# Design review: a minibinder against an IDEAL domain-containing protein

The target was an IDEAL domain-containing protein from Bacillales.

Target sequence: MEWPNFYSNTYGTNNQQVSGLLSEMLIDEQVRLYRKRTLYQEIDEALAEKDKERFLVLTNELREIMAYEAT

Starting binder sequence: SRKEEIELLKIQHMFLAKEALRKVKDPKKRAEIFNSIRKVSKAVHLYEKEGKLSDKEAEKILRENVDKLWEILN

The two are predicted to dock like this:
């Protein structure tokens, strides 16, 4: 029979290194999510302004984010 | 790559179709927009689900329809 408190301290690697890597991964994900949210609005704005060059750049940036998410 | 271009054109067509339907009021031109959506939907299905279109054929259909929506908007 196992008690719940045994799970509190398990480890096979340096906790400081793992914590730092996880923090960087979470920050990178939040930056991508934030950028994805704003891209939809900016693409619509580029079309409303008839800015084809900006539309092409922004839609490619969105493709890159979506391709990364599929990995 | 051509596969990356196909994904880009799918995204572009979606945004262009949405803007075209929002701005265009003429029923004949709206019918052209809906026809473009139908053609792309069919092409994407044949390409992604059935493997019945080559990369070259899928890109051609998508690019033609993206260009058509630009013409309708301009």
């Amino acid at each position: 029979m196992e008690w719940p408190n045994f799970y509190s301290n398990t480890y096979g690697t340096n906790n400081q290194q793992v914590s730092g890597l996880l923090s960087e991964m979470l920050i990178d994900e939040q930056v991508r999510l934030y950028r994805k949210r704003t891209l939809y609005q900016e693409i619509d704005e580029a079309l409303a302004e008839k800015d084809k060059e900006r539309f092409l750049v922004l839609t490619n940036e969105l493709r890159e984010i979506m391709a990364y998410e599929a990995t | 790559s051509r596969k990356e271009e196909i994904e880009l054109l799918k995204i572009q067509h979606m945004f262009l179709a949405k803007e075209a339907l929002r701005k265009v009021k003429d029923p004949k031109k709206r019918a052209e927009i809906f026809n473009s959506i139908r053609k792309v939907s069919k092409a994407v299905h044949l390409y992604e689900k059935e493997g019945k279109l080559s990369d070259k054929e899928a890109e051609k259909i998508l690019r033609e329809n993206v260009d058509k929506l630009w013409e309708i908007l301009n």

All structures and changes in binding described here were predicted computationally, and none was measured.

## Step 1: I11→V

The starting design served as the first parent. Its I11, in helix 1, lay against target T59, L62, R63 and M66, and the edit shortened that side chain by one carbon. In the presence of I11→V, predicted binding appeared greatly diminished.

The variant could not be placed reliably on the target, so its contacts were unknown. Such a large cost for a small trim suggested that isoleucine fitted this site closely. The edit was dropped.

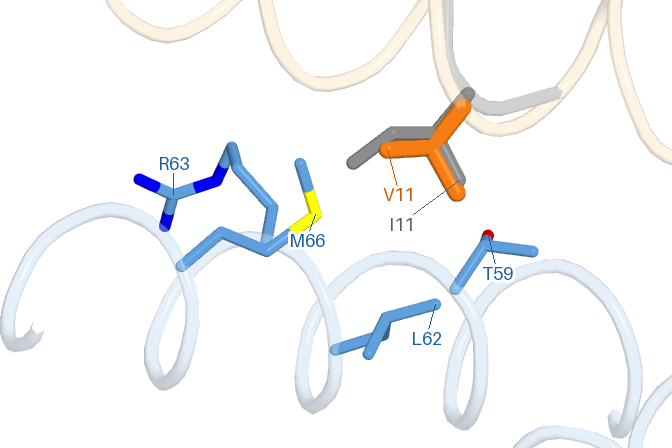
I11→V beside target T59, L62, R63 and M66, with the old side chain in gray, the new one in orange and target residues in blue. Dashes in these pictures mark polar contacts in a single prediction; the description keeps to bonds found in a majority of the models.

## Step 2: I11→D

This edit put a short, acidic side chain where binder I11 had met target T59, L62, R63 and M66. On the matter of I11→D, modelled binding suffered.

D11 touched target R63 and formed a salt bridge with it, but reached none of the other partners. Binder E7 also lost target R63, binder K18 lost its salt bridge to target D44, and binder K23 moved away from the like-charged target K50. The new ion pair apparently could not replace the nonpolar contact with L62 and M66. The parent kept I11.

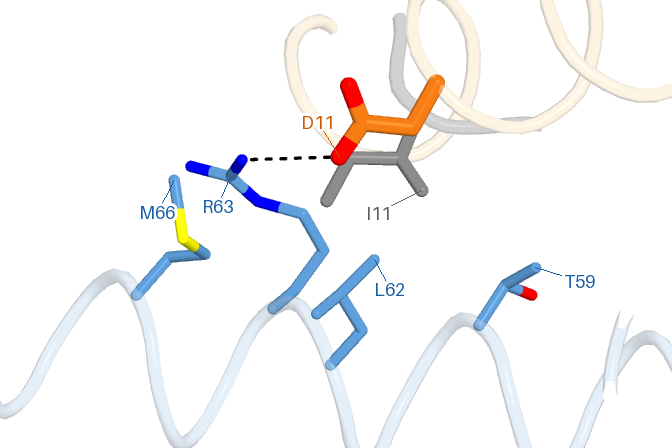
I11→D with target T59, L62, R63 and M66.

## Step 3: I11→W

Binder I11 was next exchanged for tryptophan, presenting a broad aromatic ring to target T59, L62, R63 and M66. I11→W sharply weakened predicted affinity for the target.

No dependable bound arrangement emerged. Taken with valine and aspartate, the result implied that the site selected for size and shape as well as nonpolar character. The edit was discarded.

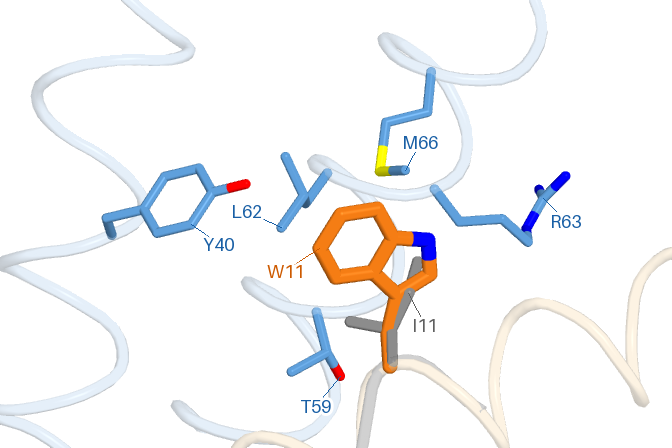
I11→W laid onto the parent's pose, with target Y40, T59, L62, R63 and M66.

## Step 4: W70→E

Binder W70, in helix 3, rested against target L47, K52 and F55 and was replaced by glutamate. With W70→E, the computed affinity of the binder fell steeply.

The modelled complex was too uncertain to yield contacts. Glutamate could in principle have paired with target K52, but it probably lacked the flat, nonpolar surface needed to cover L47 and F55. W70 stayed.

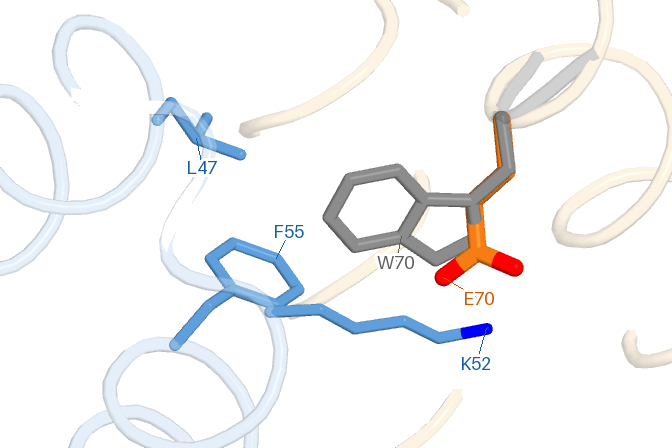
W70→E superimposed on the parent's pose, with target L47, K52 and F55.

## Step 5: L8→I

Binder L8, in helix 1, contacted target T59, N60 and R63. Isoleucine preserved its volume while moving the branch point closer to the backbone. For L8→I, the predicted call was worse.

The binder's position on the target was left in doubt, so contacts could not explain the loss. Because the two residues are isomers, shape was the likely cause, perhaps together with isoleucine's lower preference for helices. The parent was unchanged.

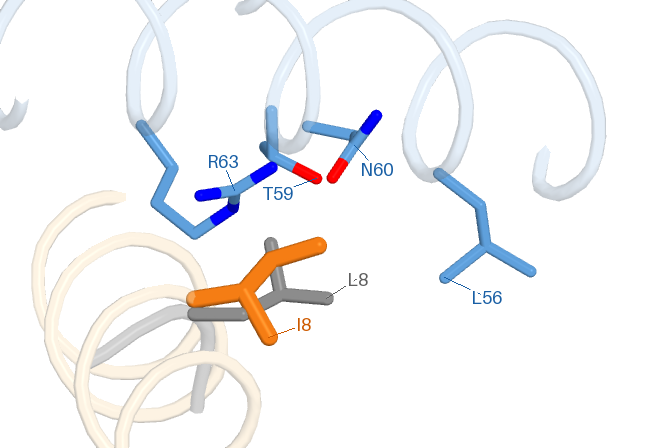
L8→I with target L56, T59, N60 and R63.

## Step 6: E19→Y

Farther along helix 1, binder E19 held a charged side chain against the nonpolar target L47. Tyrosine took its place. In the presence of E19→Y, predicted binding appeared enhanced.

Y19 kept target L47 and also reached A48. The salt bridge from binder K18 to target D44 disappeared, as did the close approach of binder K23 to the similarly charged target K50. An aromatic ring plausibly suited this leucine and alanine surface better than a carboxylate did, and reduced repulsion may have helped. The variant became the parent.

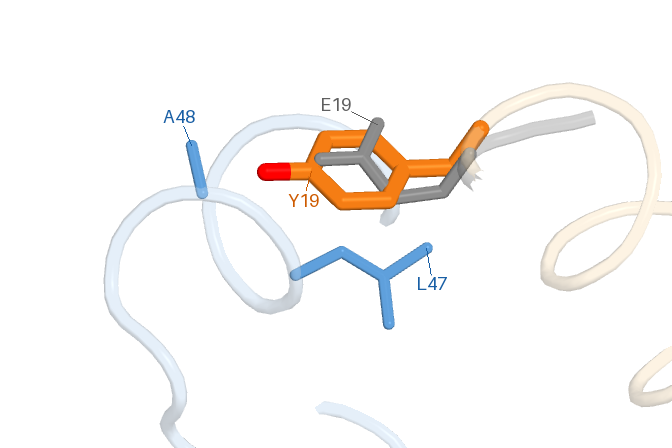
E19→Y with target L47 and A48.

## Step 7: L8→I

The exchange of binder L8 for isoleucine was repeated on the parent carrying Y19, where the leucine still met target T59, N60 and R63. In this background, modelled binding suffered badly.

I8 retained only target R63. Branching next to the backbone seemed to put the side chain's bulk out of reach of T59 and N60, in keeping with the shape argument from step 5. L8 was retained.

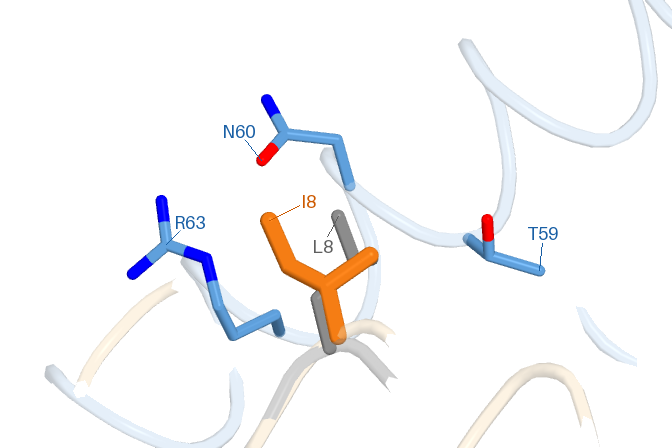
L8→I with target T59, N60 and R63.

## Step 8: E7→D

Binder E7, in helix 1, leaned on target R63. Aspartate offered the same charge on a shorter side chain. E7→D left predicted affinity essentially as it was.

D7 still touched target R63, which suggested that either length of acid could serve here. The edit was not carried forward.

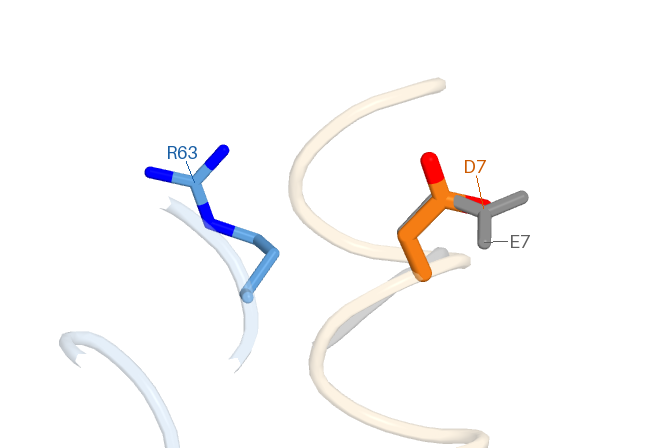
E7→D with target R63.

## Step 9: E4→S

Near the start of helix 1, binder E4 only grazed target R63. It was changed to the small, uncharged serine. With E4→S, computed affinity stayed about where it was.

S4 formed a hydrogen bond to target R63. At the edge of an interface, water competes for such bonds, which may be why this one brought no evident gain. The parent kept E4.

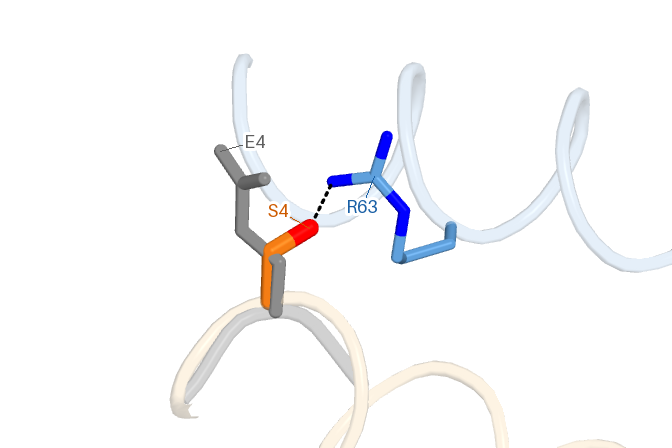
E4→S with target R63.

## Step 10: Y19→L

Binder Y19 covered target L47 and A48. Leucine kept the position hydrophobic but removed the ring and its hydroxyl. For Y19→L, the predicted call was far worse.

L19 held target L47 but not A48. Elsewhere, binder L8 lost target R63, binder E4 settled against that arginine, and binder K18 regained its salt bridge to target D44. Hydrophobicity alone seemed insufficient: tyrosine's reach or flat face probably mattered, perhaps also to how helix 1 was seated. Y19 stayed.

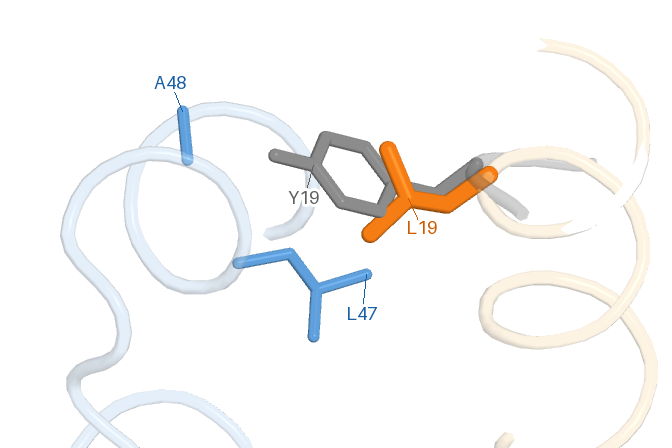
Y19→L with target L47 and A48.

## Step 11: L8→R

A long, positively charged arginine replaced binder L8 next to target T59, N60 and R63. In the presence of L8→R, predicted binding appeared much diminished.

R8 touched only target N60, while binder E4 gained contact with target R63. A positive charge was probably unwelcome beside that arginine. As with isoleucine in step 7, the replacement also failed to span the patch that leucine had covered. The edit was dropped.

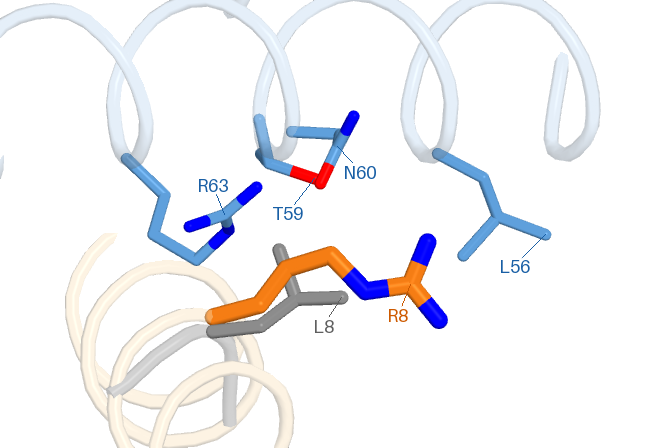
L8→R with target L56, T59, N60 and R63.

## Step 12: E4→K

This edit reversed the charge of binder E4, which had only marginal contact with target R63. On the matter of E4→K, modelled binding was largely unaffected.

K4 likewise just brushed target R63. Acidic, neutral and basic residues had now performed similarly, suggesting that the position lay too far out for its charge to matter much. The parent was unchanged.

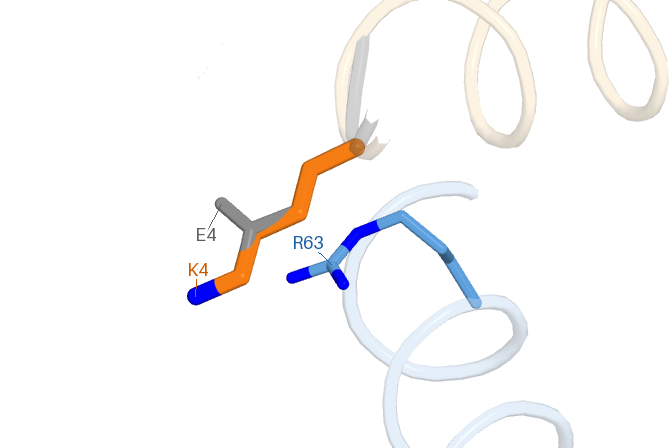
E4→K with target R63.

## Step 13: F15→N

Binder F15, in the middle of helix 1, sat among target Y40, I43, F55 and L62. The smaller, polar asparagine was substituted. F15→N left predicted affinity roughly as it was.

N15 kept target I43 and F55 but gave up Y40 and L62. Despite its many neighbours, the phenyl ring apparently added little net benefit, possibly because its bulk carried an offsetting cost. The edit was not adopted.

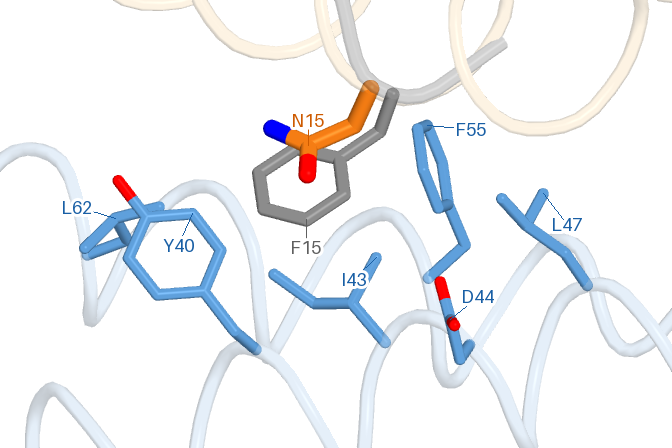
F15→N with target Y40, I43, D44, L47, F55 and L62.

## Step 14: F15→I

Binder F15, still against target Y40, I43, F55 and L62, was changed to the branched, aliphatic isoleucine. With F15→I, the computed affinity of the binder rose.

I15 touched only target Y40 and I43. Binder I11 also lost target T59, and binder Y19 lost target A48, so the contacts alone did not explain the gain. One reading was that both asparagine and isoleucine relieved crowding by the ring, but only isoleucine also matched the nonpolar surroundings. The design carrying E19→Y + F15→I became the parent.

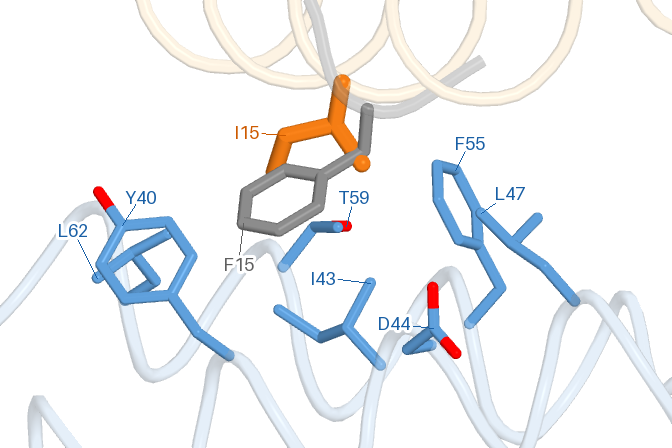
F15→I with target Y40, I43, D44, L47, F55, T59 and L62.

## Step 15: Y47→S

Binder Y47, in helix 2, had no consistent contact with the target and was cut back to serine. For Y47→S, the predicted call was no real difference.

S47 did not engage the target either, so the position probably lay outside the binding face. The parent kept Y47.

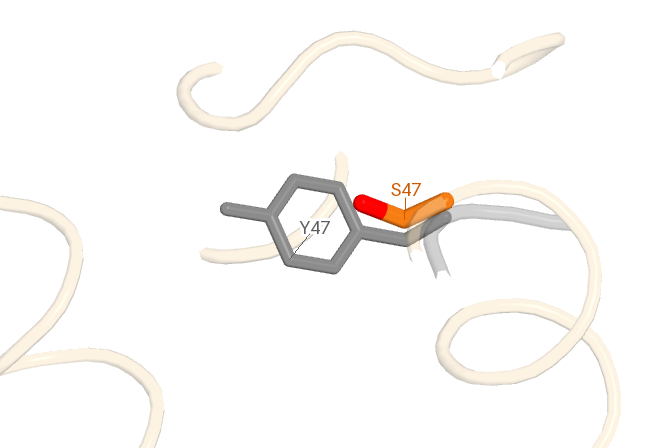
Y47→S, with no target residue close enough to be drawn.

## Step 16: M14→K

Binder M14 lay in helix 1 but made no lasting contact with the target. The edit swapped its nonpolar side chain for a positively charged one. In the presence of M14→K, predicted binding appeared enhanced.

K14 had no stable partner on the target either, leaving the gain unexplained by contacts. Lysine may have suited an exposed position better, or been drawn at long range to acidic target residues. The edit joined Y19 and I15 in the parent.

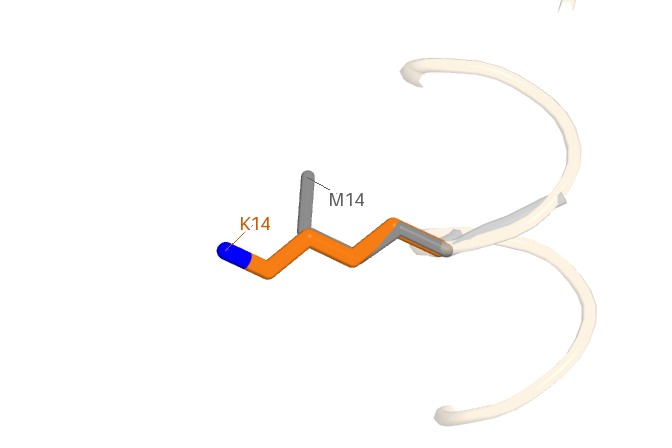
M14→K, with no target residue near enough to show.

## Step 17: Q12→T

Binder Q12, in helix 1, lay against target F55 and T59 and was hydrogen-bonded to T59. Threonine kept a polar group on a shorter, branched side chain. On the matter of Q12→T, modelled binding suffered.

T12 retained target F55 but lost T59, including the hydrogen bond. New contacts from binder I15 to target F55, and from binder W70 and N74 to target K50, did not make up the difference. Glutamine's length was probably needed to bring a polar group to T59. Q12 stayed.

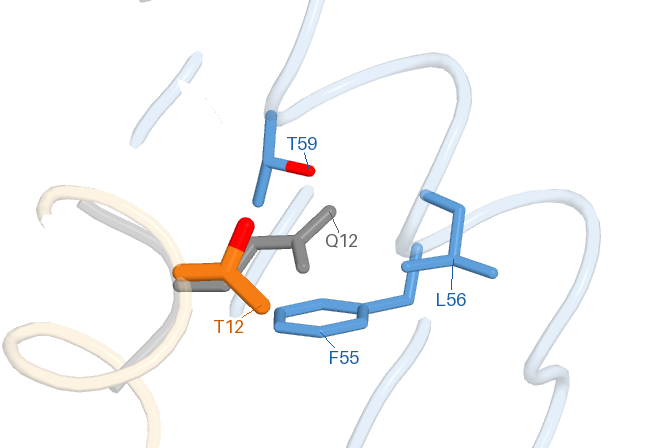
Q12→T with target F55, L56 and T59.

## Step 18: L16→F

Binder L16, in helix 1, touched target F55 and was enlarged to phenylalanine. L16→F left predicted affinity much as it was.

F16 kept target F55 and added L47, while binder W70 picked up target K50. There seemed to be room for the ring, but binder Y19 and W70 already contacted L47, so further coverage may have been redundant. The parent kept L16.

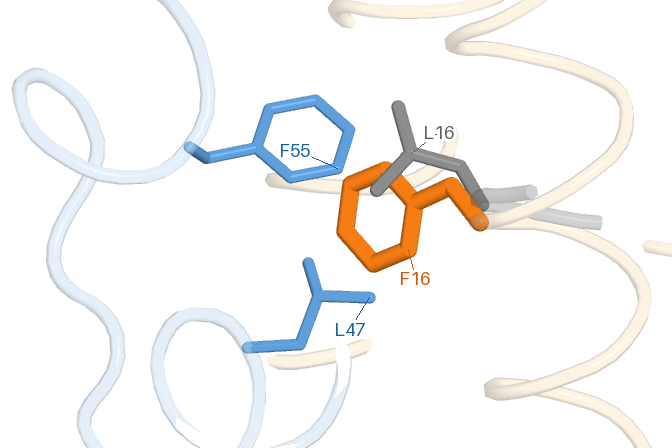
L16→F with target L47 and F55.

## Step 19: L73→A

Binder L73, near the end of helix 3, made glancing contact with target K50 and was trimmed to alanine. With L73→A, computed affinity stayed about where it was.

A73 had no persistent target contact, and binder W70 and N74 came against target K50. Either the leucine had contributed little or these neighbours compensated for it. The edit was not carried forward.

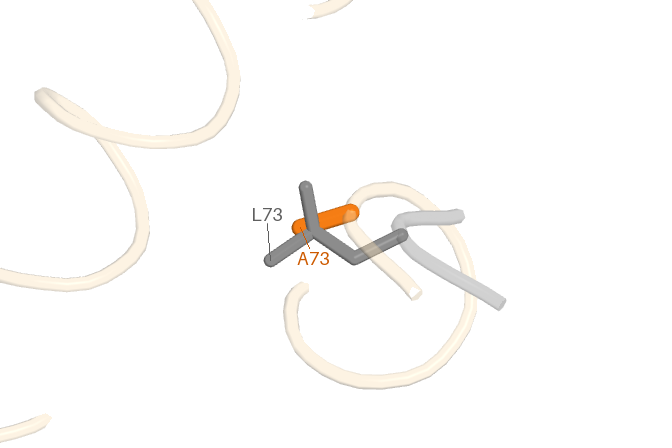
L73→A, with no target residue within drawing distance.

## The resulting design: M14→K + F15→I + E19→Y

The best design overall was the parent established in step 16, which was predicted to bind far better than the starting design.

Final binder sequence: SRKEEIELLKIQHKILAKYALRKVKDPKKRAEIFNSIRKVSKAVHLYEKEGKLSDKEAEKILRENVDKLWEILN

Its interface was modelled with confidence, with helix 1 supplying most of the contacts and W70 joining from helix 3. It also included a salt bridge from binder R22 to target D44, whose contribution no step tested.

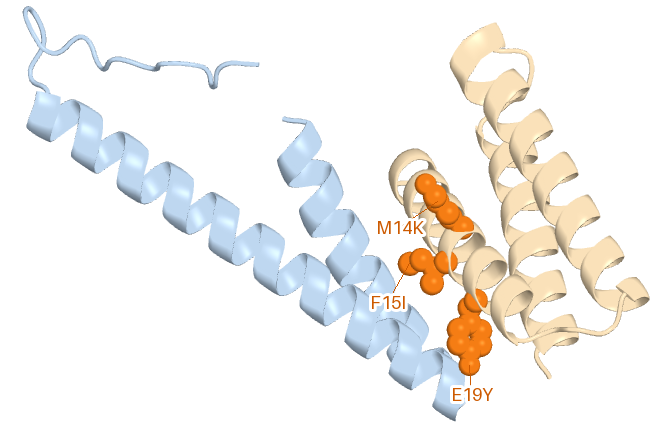
The whole final complex, with the target in pale blue, the binder in pale orange and the side chains changed by M14→K + F15→I + E19→Y as orange spheres.

## What this target wanted from a binder

The predictions favored closely fitted aliphatic side chains on binder helix 1: leucine at position 8 against target T59, N60 and R63, and isoleucine at 11 against target L62, R63 and M66. Alongside them, they favored glutamine at binder position 12, long enough to hydrogen-bond to target T59.

Around target L47, they favored aromatic residues, with tyrosine at binder position 19 and tryptophan at 70. The tryptophan also met target K52 and F55, though it was compared only with glutamate. Facing target Y40 and I43, the compact, nonpolar isoleucine was preferred at binder position 15. Lysine was favored at 14 for reasons the contacts did not reveal, while binder positions 4, 7, 16, 47 and 73 tolerated the edits tried.

The predictions argued against adding charge at binder positions 8, 11 or 70, altering size or branching at 8 or 11, shortening 12, or removing the ring at 19. An added salt bridge, hydrogen bond or nonpolar contact was not in itself a reliable sign of stronger predicted binding.